# A nanobody against a Roadblock/LAMTOR2 domain protein

The starting design is a 126-residue nanobody that sets all three binding loops, CDR1 to CDR3, against a Roadblock/LAMTOR2 domain-containing protein from Methanomicrobiales. Every structure and binding change described here comes from a computer model rating predicted interfaces, not from measurement.

Target sequence: MTEKHPLREKIQGFIDEIMALEGVEACALVSRDGLVMGKCFEQHIPASTFAAMSATMLASSEASASIVHIKPPHVVLAEADNATILVMGAGSGALITSLLNVSADITSVKGQLTELARRIGEEV

Starting nanobody: QVQLQESGGGLVQAGGSLRLSCAASGNTNGVLFYGWYRQAPGKERELVASILRSGKTDYADSVKGRFTISRDNAKNTVYLQMNSLKPEDTAVYYCAADVSDGSDDSDDSDDPYLYWGQGTQVTVSS

Folding the sequences together gives this model.
């Protein structure tokens, strides 16, 4: 018999909130060491690999910030011609990674994800 | 696949202590969190304590301050230290593991990857 852990229901709720933001095409909640905790992606995308790479993106940006004596970055953006990857820490245990389409208001999505990341960090 | 084996249950007098162990084997590197659940006769199974990959712990209100969940990553073993036991703690205790799904399936279509042990009986007599 399979029963869901209550945190699993919260994770799904967080994924639903991220996907409701205008311009978000895909997302995952990822442990800092790169494991998928929850996701919403098209089936052809290898979510586990993307999660690991997103964790590396955030860790590398934090290391770079430390080298130049600034506070750890709040967000990492990888802007391509046709989409943006947005990675954001969610407490000490997790991160959000998301794929934004060209119509997304990056500033608005960042603001809303910042509030959500704080809530996620309290739970994971 | 993750396999879980509980041990350490038994009969104890009220006010006593027990330590349950849950030995995990298989693909344990993907475990996001472990939990201890319990089920008393005629009642629904309830989450008692959980420990996340980050190390964060959480407890049901009924056991806060009396029970402590911990793990030893070198031994792939999760423990539940149960102190100040009460007759209402009598139940079958189950270890469970929630495992990261690296598949590309939608979250709405996924069954949770929650693996269960066989359970160990804890009986607290007055």

Numbering is sequential along each chain, with no antibody scheme. Residues belong to the nanobody unless marked as the target's.

In CDR1, L32 rests on target L35 and M37, and F33 on target H5 and L7. Framework residue L47 covers target H5 and P6. In CDR2, L52 touches target L7 and V124, while R53 forms a salt bridge with target D33. In CDR3, D98 and D101 pair with target R8 and K39, and S100 hydrogen-bonds to the backbone of target V36.

Each design is made from, and compared with, the parent sequence, meaning the best one so far.

## The acidic CDR3 and the edge of CDR1

What happens with D to Y at position 98 and D to S at position 104? Predicted binding is sharply reduced, and the model cannot place the nanobody reliably. In the parent sequence, D98 pairs with target R8 and D104 lies against target Q43. Both negative charges are removed together, so their effects cannot be separated.

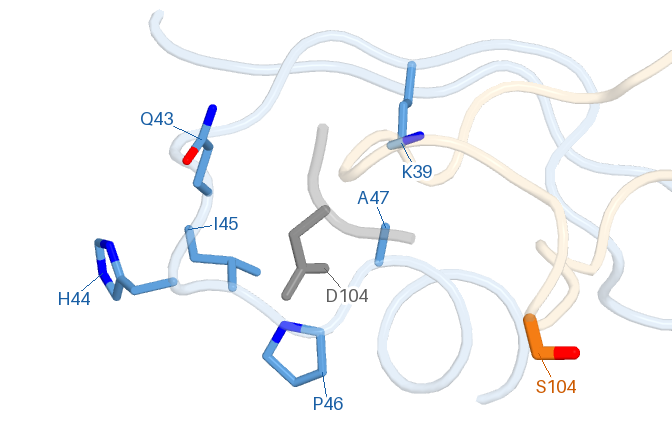
D to S at position 104, overlaid on the parent pose near target Q43 and P46, with the old side chain gray, the new one orange and target residues blue. These views use one predicted model apiece and draw its polar contacts as dashes; the text counts only contacts that most of the models share.

How do G to R at position 30 and S to P at position 109 fare? Predicted binding is improved, and this becomes the parent sequence. The contacts do not explain why: residue 30 only grazes target L35 before and after, and residue 109 makes no lasting contact in either form.

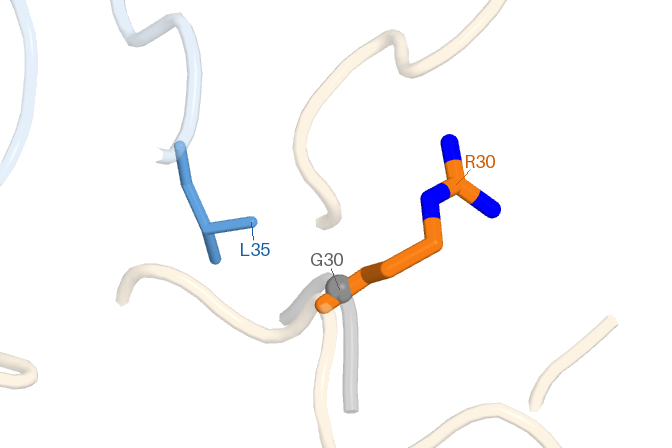
G to R at position 30, beside target L35.

What about R back to G at position 30, with D to L at position 98? This design is inferior by the score. Leucine cannot keep the salt bridge to target R8 and only brushes target L7. D110 pairs with that arginine instead, while S50 loses hold of target H5. Losing the aspartate may matter, but the reversal at 30 could also contribute.

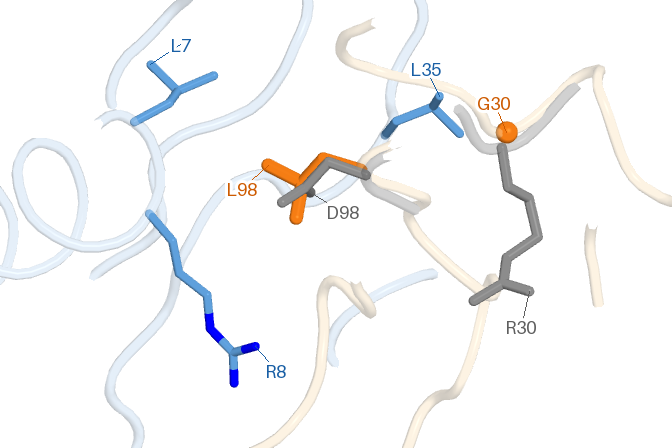
D to L at position 98 and R to G at position 30, with target L7, R8 and L35.

What follows from L to I at position 32, S to E at 103, Y to D at 113 and L to S at 114? Predicted binding is essentially unchanged, so the parent sequence stays. Isoleucine covers target L35 and M37 as leucine does, and E103 remains peripheral. D113 gains a backbone hydrogen bond to target R8, while S114 leaves target E3 and D104 loses its bond to target T49. Gains and losses may cancel.

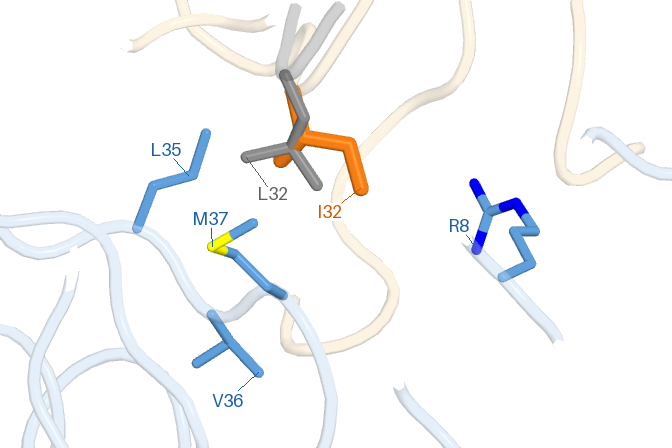
L to I at position 32, near target L35, V36 and M37.

And F to Y at position 33, with D to S at position 104? The pair is predicted to diminish binding. Tyrosine keeps the ring's contacts with target H5 and L7. The clearer loss is at 104, where aspartate in this parent sequence hydrogen-bonds to target A47, S48 and T49, and serine makes no lasting contact. These residues begin a helix, whose exposed backbone NH groups typically welcome a negative charge.

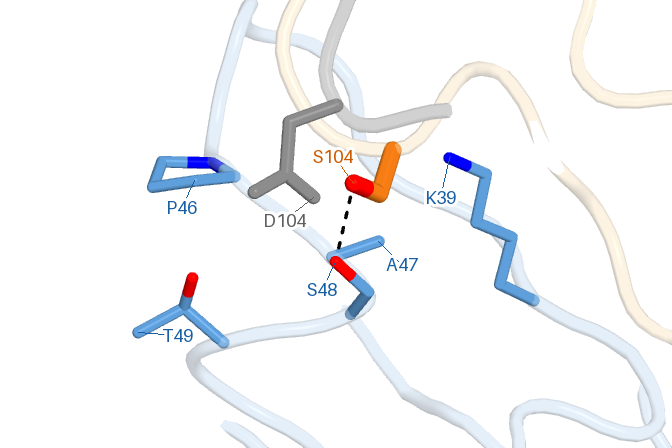
D to S at position 104, by target P46, A47, S48 and T49.

## The target's strand and first helix

What comes of D to S at position 101, D to V at 110, P to L at 112 and L to E at 114? The design is expected to be a stronger binder, and all four changes are carried forward. Two previously unengaged positions now touch the target: V110 lies on its V36 and K39, and L112 on its L7, R8 and M37. The pose shifts, E114 sits by target H5 instead of E3, and S101 gives up only glancing contacts. The added nonpolar contact is a plausible cause, though no change is tested alone.

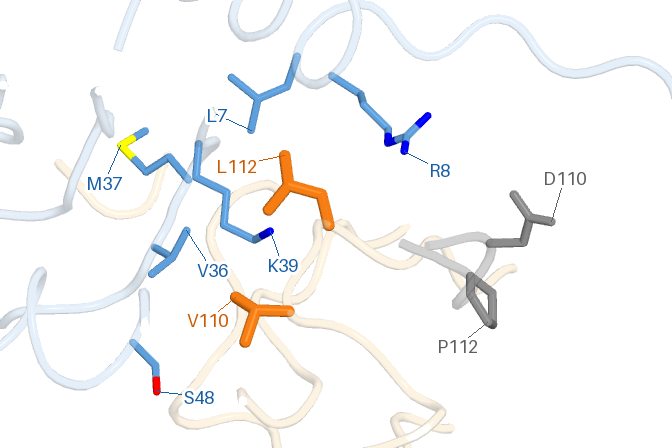
P to L at position 112 and D to V at position 110, with the old binder overlaid on the new pose near target L7, R8, V36, M37 and K39.

How does the interface take L to V at position 32, D to Y at 104, D to L at 111 and L to A at 112? The set is predicted to be severely damaging, and no dependable pose emerges. It shrinks both leucines that touch target M37, removes the salt bridge between D111 and target R8, and puts a bulky ring where D104 meets the helix. Any of these could contribute.

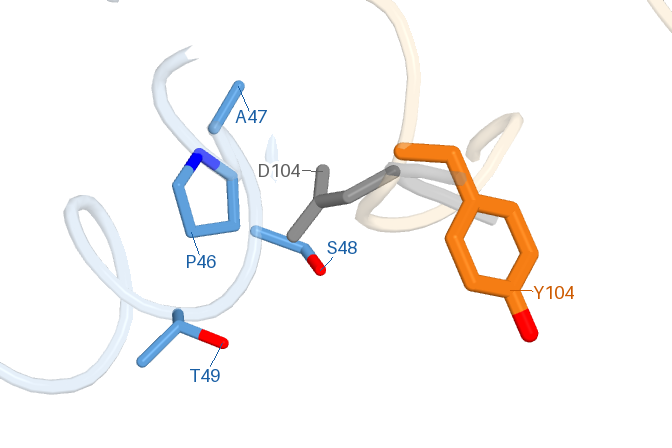
D to Y at position 104, with target P46, A47, S48 and T49.

What does L to F at position 52 do alone? It is predicted to be tolerated, with no clear gain, and is not kept. Phenylalanine touches target L7 and V124 just as leucine does, although nearby S54 and K56 lose hydrogen bonds to the target backbone. This site seems to accept either large hydrophobic side chain.

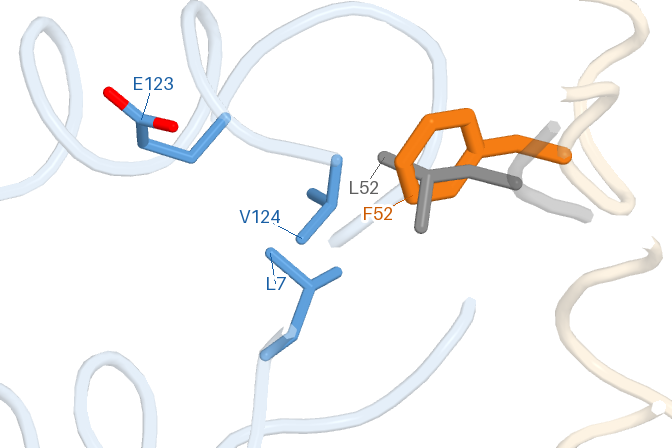
L to F at position 52, near target L7, E123 and V124.

What about L to S at position 52, D to T at 98, D to L at 111 and E to M at 114? This design is far inferior by the score, and its pose shifts. Serine loses the contacts with target L7 and V124. T98 keeps the hydrogen bond that D98 now makes to target H5. L111 trades the salt bridge to target R8 for contacts along target V36 to K39, and M114 reaches target E3 and P6. These additions evidently fail to compensate, perhaps because of the gap left at 52.

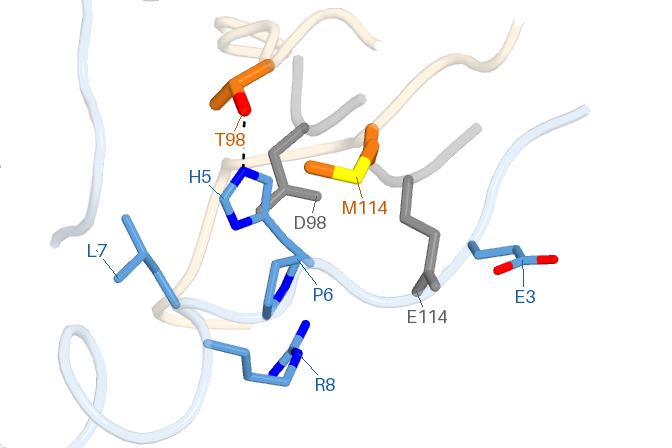
E to M at position 114 and D to T at position 98, near target E3, H5, P6 and R8.

What is the effect of S to G at position 100? Predicted binding is greatly reduced. Serine rests on target L35 and hydrogen-bonds to the backbone of target V36, whereas glycine merely skims V36. The pose shifts, bringing Y37, L47 and S50 onto target H5 and drawing D98 off it. Since this change stands alone, the small serine looks like an anchor, though glycine's flexibility may also unsettle the loop.

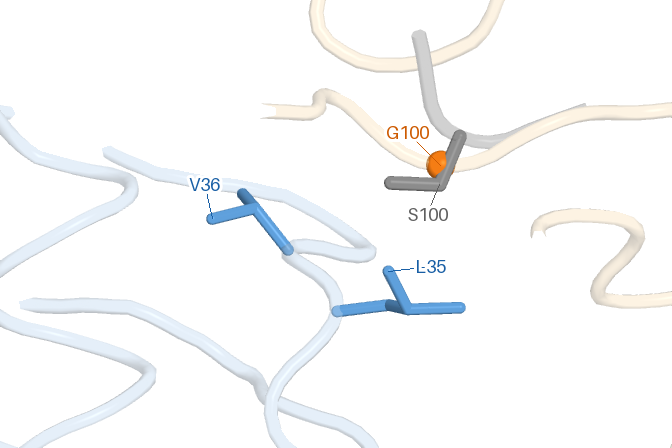
S to G at position 100, beside target L35 and V36.

And D to P at position 98? The design is expected to be a much weaker binder, and the model finds no convincing placement. Proline cannot supply aspartate's hydrogen bond to target H5, and its ring restricts the backbone at the base of CDR3. Either effect could be responsible.

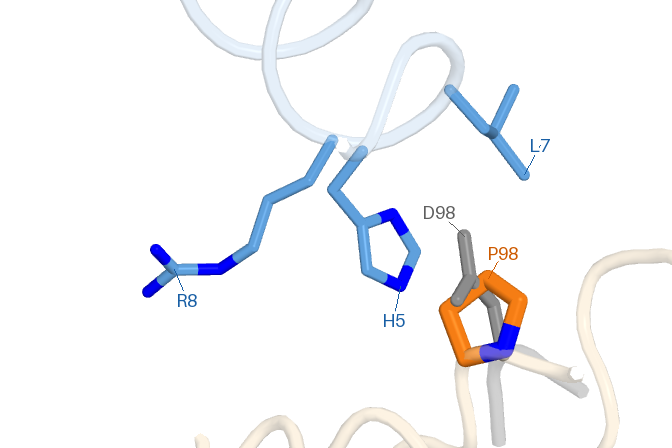
D to P at position 98, overlaid on the parent pose near target H5, L7 and R8.

## CDR1 and its neighbours in the interface

What happens with F to W at position 33? This single change is predicted to boost binding greatly, giving a new parent sequence. Phenylalanine here touches only target L7, while the larger tryptophan spans target H5, L7 and I11. Y37, L47 and S50 also engage target H5, and D98 loses its hydrogen bond there. Those same shifts accompany glycine at position 100, so the ring's fuller coverage of the helix is the likelier explanation.

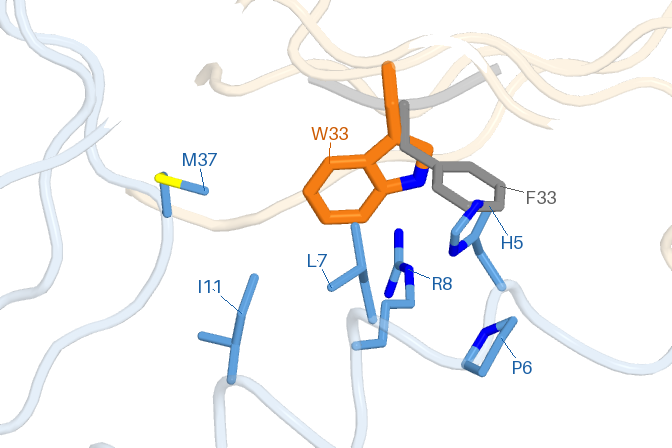
F to W at position 33, among target H5, L7, I11 and M37.

How do L to I at position 32, G to D at 102, S to D at 103 and E to Y at 114 fare? Predicted binding is reduced. I32 keeps leucine's partners, D102 just reaches target S48, D103 makes a backbone hydrogen bond to target K39, and Y114 settles along target E3 to H5. However, W33 slips off target H5 and I11 and touches P6, which may outweigh those additions.

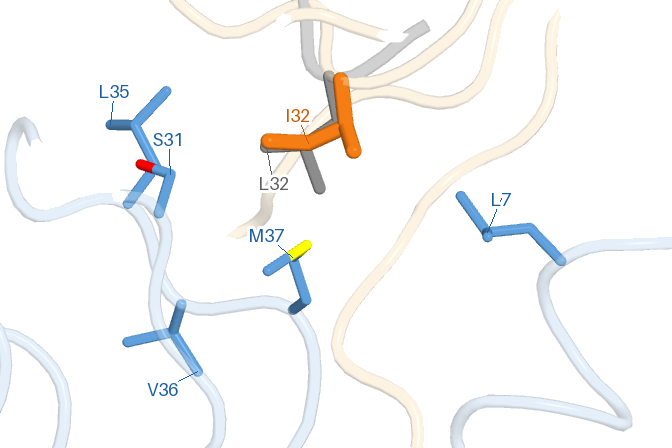
L to I at position 32, near target L7, L35 and M37.

What follows from W to Y at position 33, L to F at 52, L to M at 112 and E to L at 114? Together they are predicted to be damaging. Tyrosine retains only target L7, the pose shifts, and Y37 and L47 leave target H5. F52 keeps leucine's partners, M112 extends to target L7 and I11, and L114 lies on target H5. The smaller ring at 33 is a likely cause, even with methionine now covering target I11.

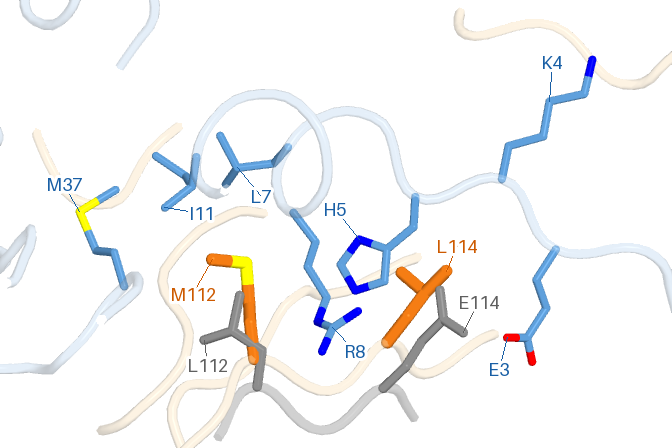
L to M at position 112 and E to L at position 114, near target H5, L7, I11 and M37.

## CDR2 and the surrounding loops

What comes of L to G at position 52, R to Q at 53, D to E at 104 and E to D at 114? The result is far inferior by the score. Glycine abandons target L7 and V124, and glutamine cannot keep the salt bridge to target D33. The longer E104 holds only part of aspartate's network at target A47 and S48. D114 gains salt bridges to target K4 and R8, apparently too little to offset these losses.

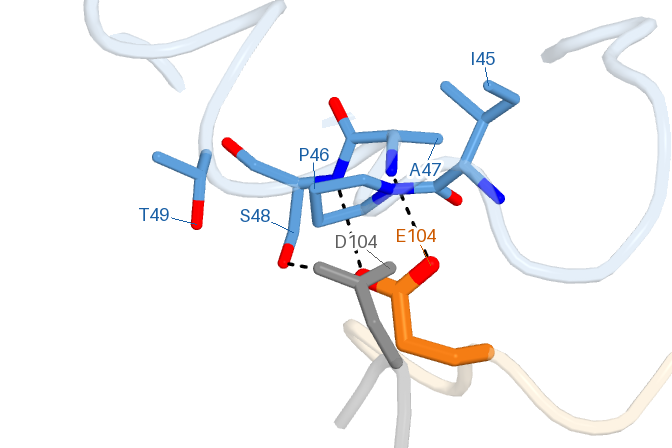
D to E at position 104, by target P46, A47 and S48.

What about N to F at position 29, L to I at 32, D to G at 111 and Y to D at 113? The combination is predicted to diminish binding. F29 stays at the fringe of target L35, I32 keeps its partners, G111 adds a backbone hydrogen bond with target M37, and D113 loses a faint contact with target R8. These local differences explain little, but W33 again loses target I11, and L47 and S50 loosen from target H5.

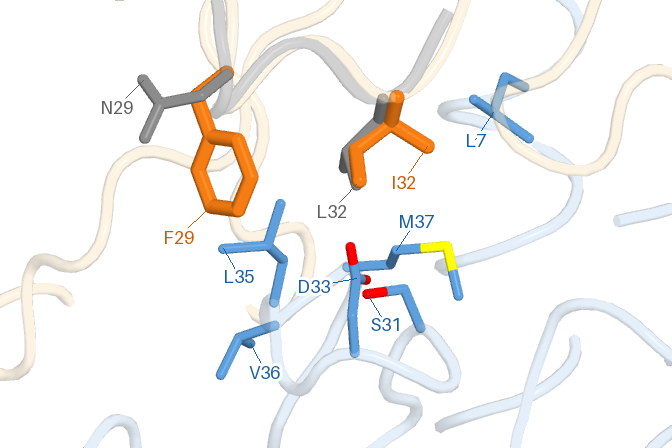
L to I at position 32 and N to F at position 29, near target D33, L35 and M37.

How does the interface take L to S at position 52 and S to P at position 54? This design is expected to be a weaker binder. Serine leaves target L7 and scarcely reaches V124, while proline settles against target G93. W33 loses target I11, and D108 replaces D98 as the partner of target R8. The result fits a need for hydrophobic bulk at 52, though proline may share the responsibility.

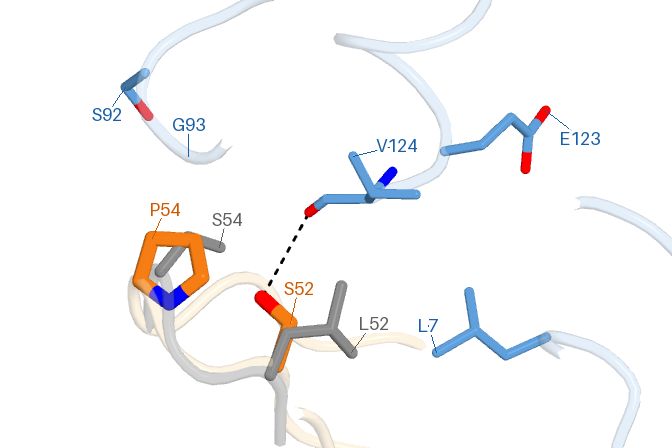
L to S at position 52 and S to P at position 54, near target L7, G93 and V124.

And W to S at position 33, L to D at 52, S to G at 100 and V to W at 110? Predicted binding is heavily reduced, with no trustworthy pose. The changes strip two hydrophobic side chains from target L7, remove serine's bond to target V36, and put a large ring where valine meets target V36 and K39. The tryptophan cannot be judged separately amid these losses.

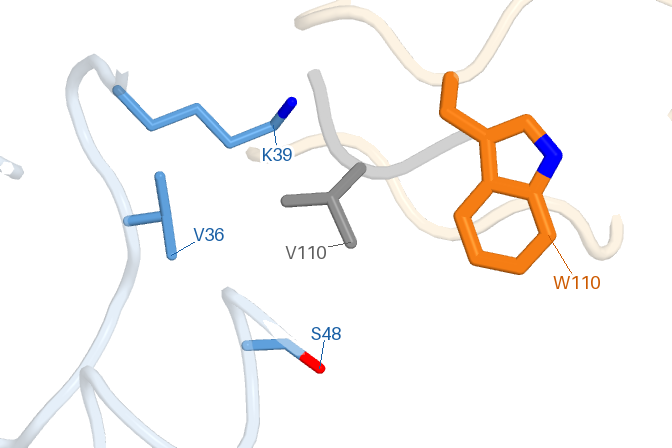
V to W at position 110, overlaid on the parent pose near target V36, K39 and S48.

## What this target wants

The best design overall is the one produced by F to W at position 33. It also carries R30, S101, P109, V110, L112 and E114. It is far superior to the start by the score, and its interface is modelled with confidence.

Final nanobody: QVQLQESGGGLVQAGGSLRLSCAASGNTNRVLWYGWYRQAPGKERELVASILRSGKTDYADSVKGRFTISRDNAKNTVYLQMNSLKPEDTAVYYCAADVSSGSDDSDDPVDLYEYWGQGTQVTVSS

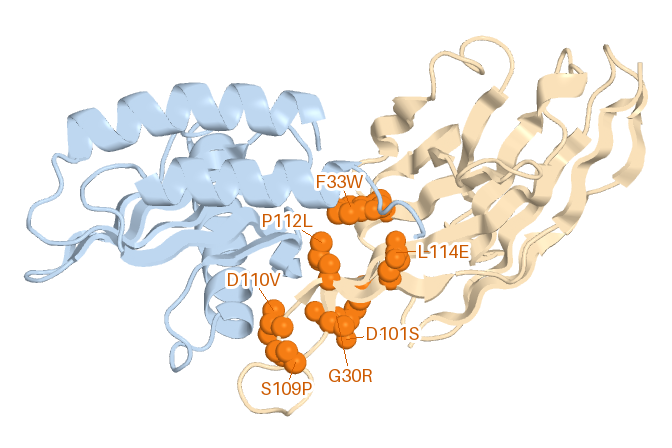
The whole final complex, with the target pale blue, the binder pale orange and side chains that differ from the start as orange spheres.

The predictions favor broad hydrophobic cover of the target's first helix and nearby strand. Tryptophan at 33, spanning target H5, L7 and I11, has the clearest support. Position 52 suits leucine or phenylalanine against target L7 and V124. L32 and L112 meet target M37, and V110 covers target V36 and K39, though their individual contributions are untested.

Around this core, the predictions favor keeping serine at 100 for the backbone of target V36, aspartate at 98 near target H5 and R8, and aspartate at 104 against the helix beginning at target A47. R53 pairs with target D33, although evidence for it and for D104 comes only from combined changes.

The predictions argue most directly against glycine at 100 and proline at 98, and less directly against small or polar residues at 52 and anything smaller than tryptophan at 33. Extra contacts at the rim, as at position 114, appear to be a poor trade when they come with a loosened core.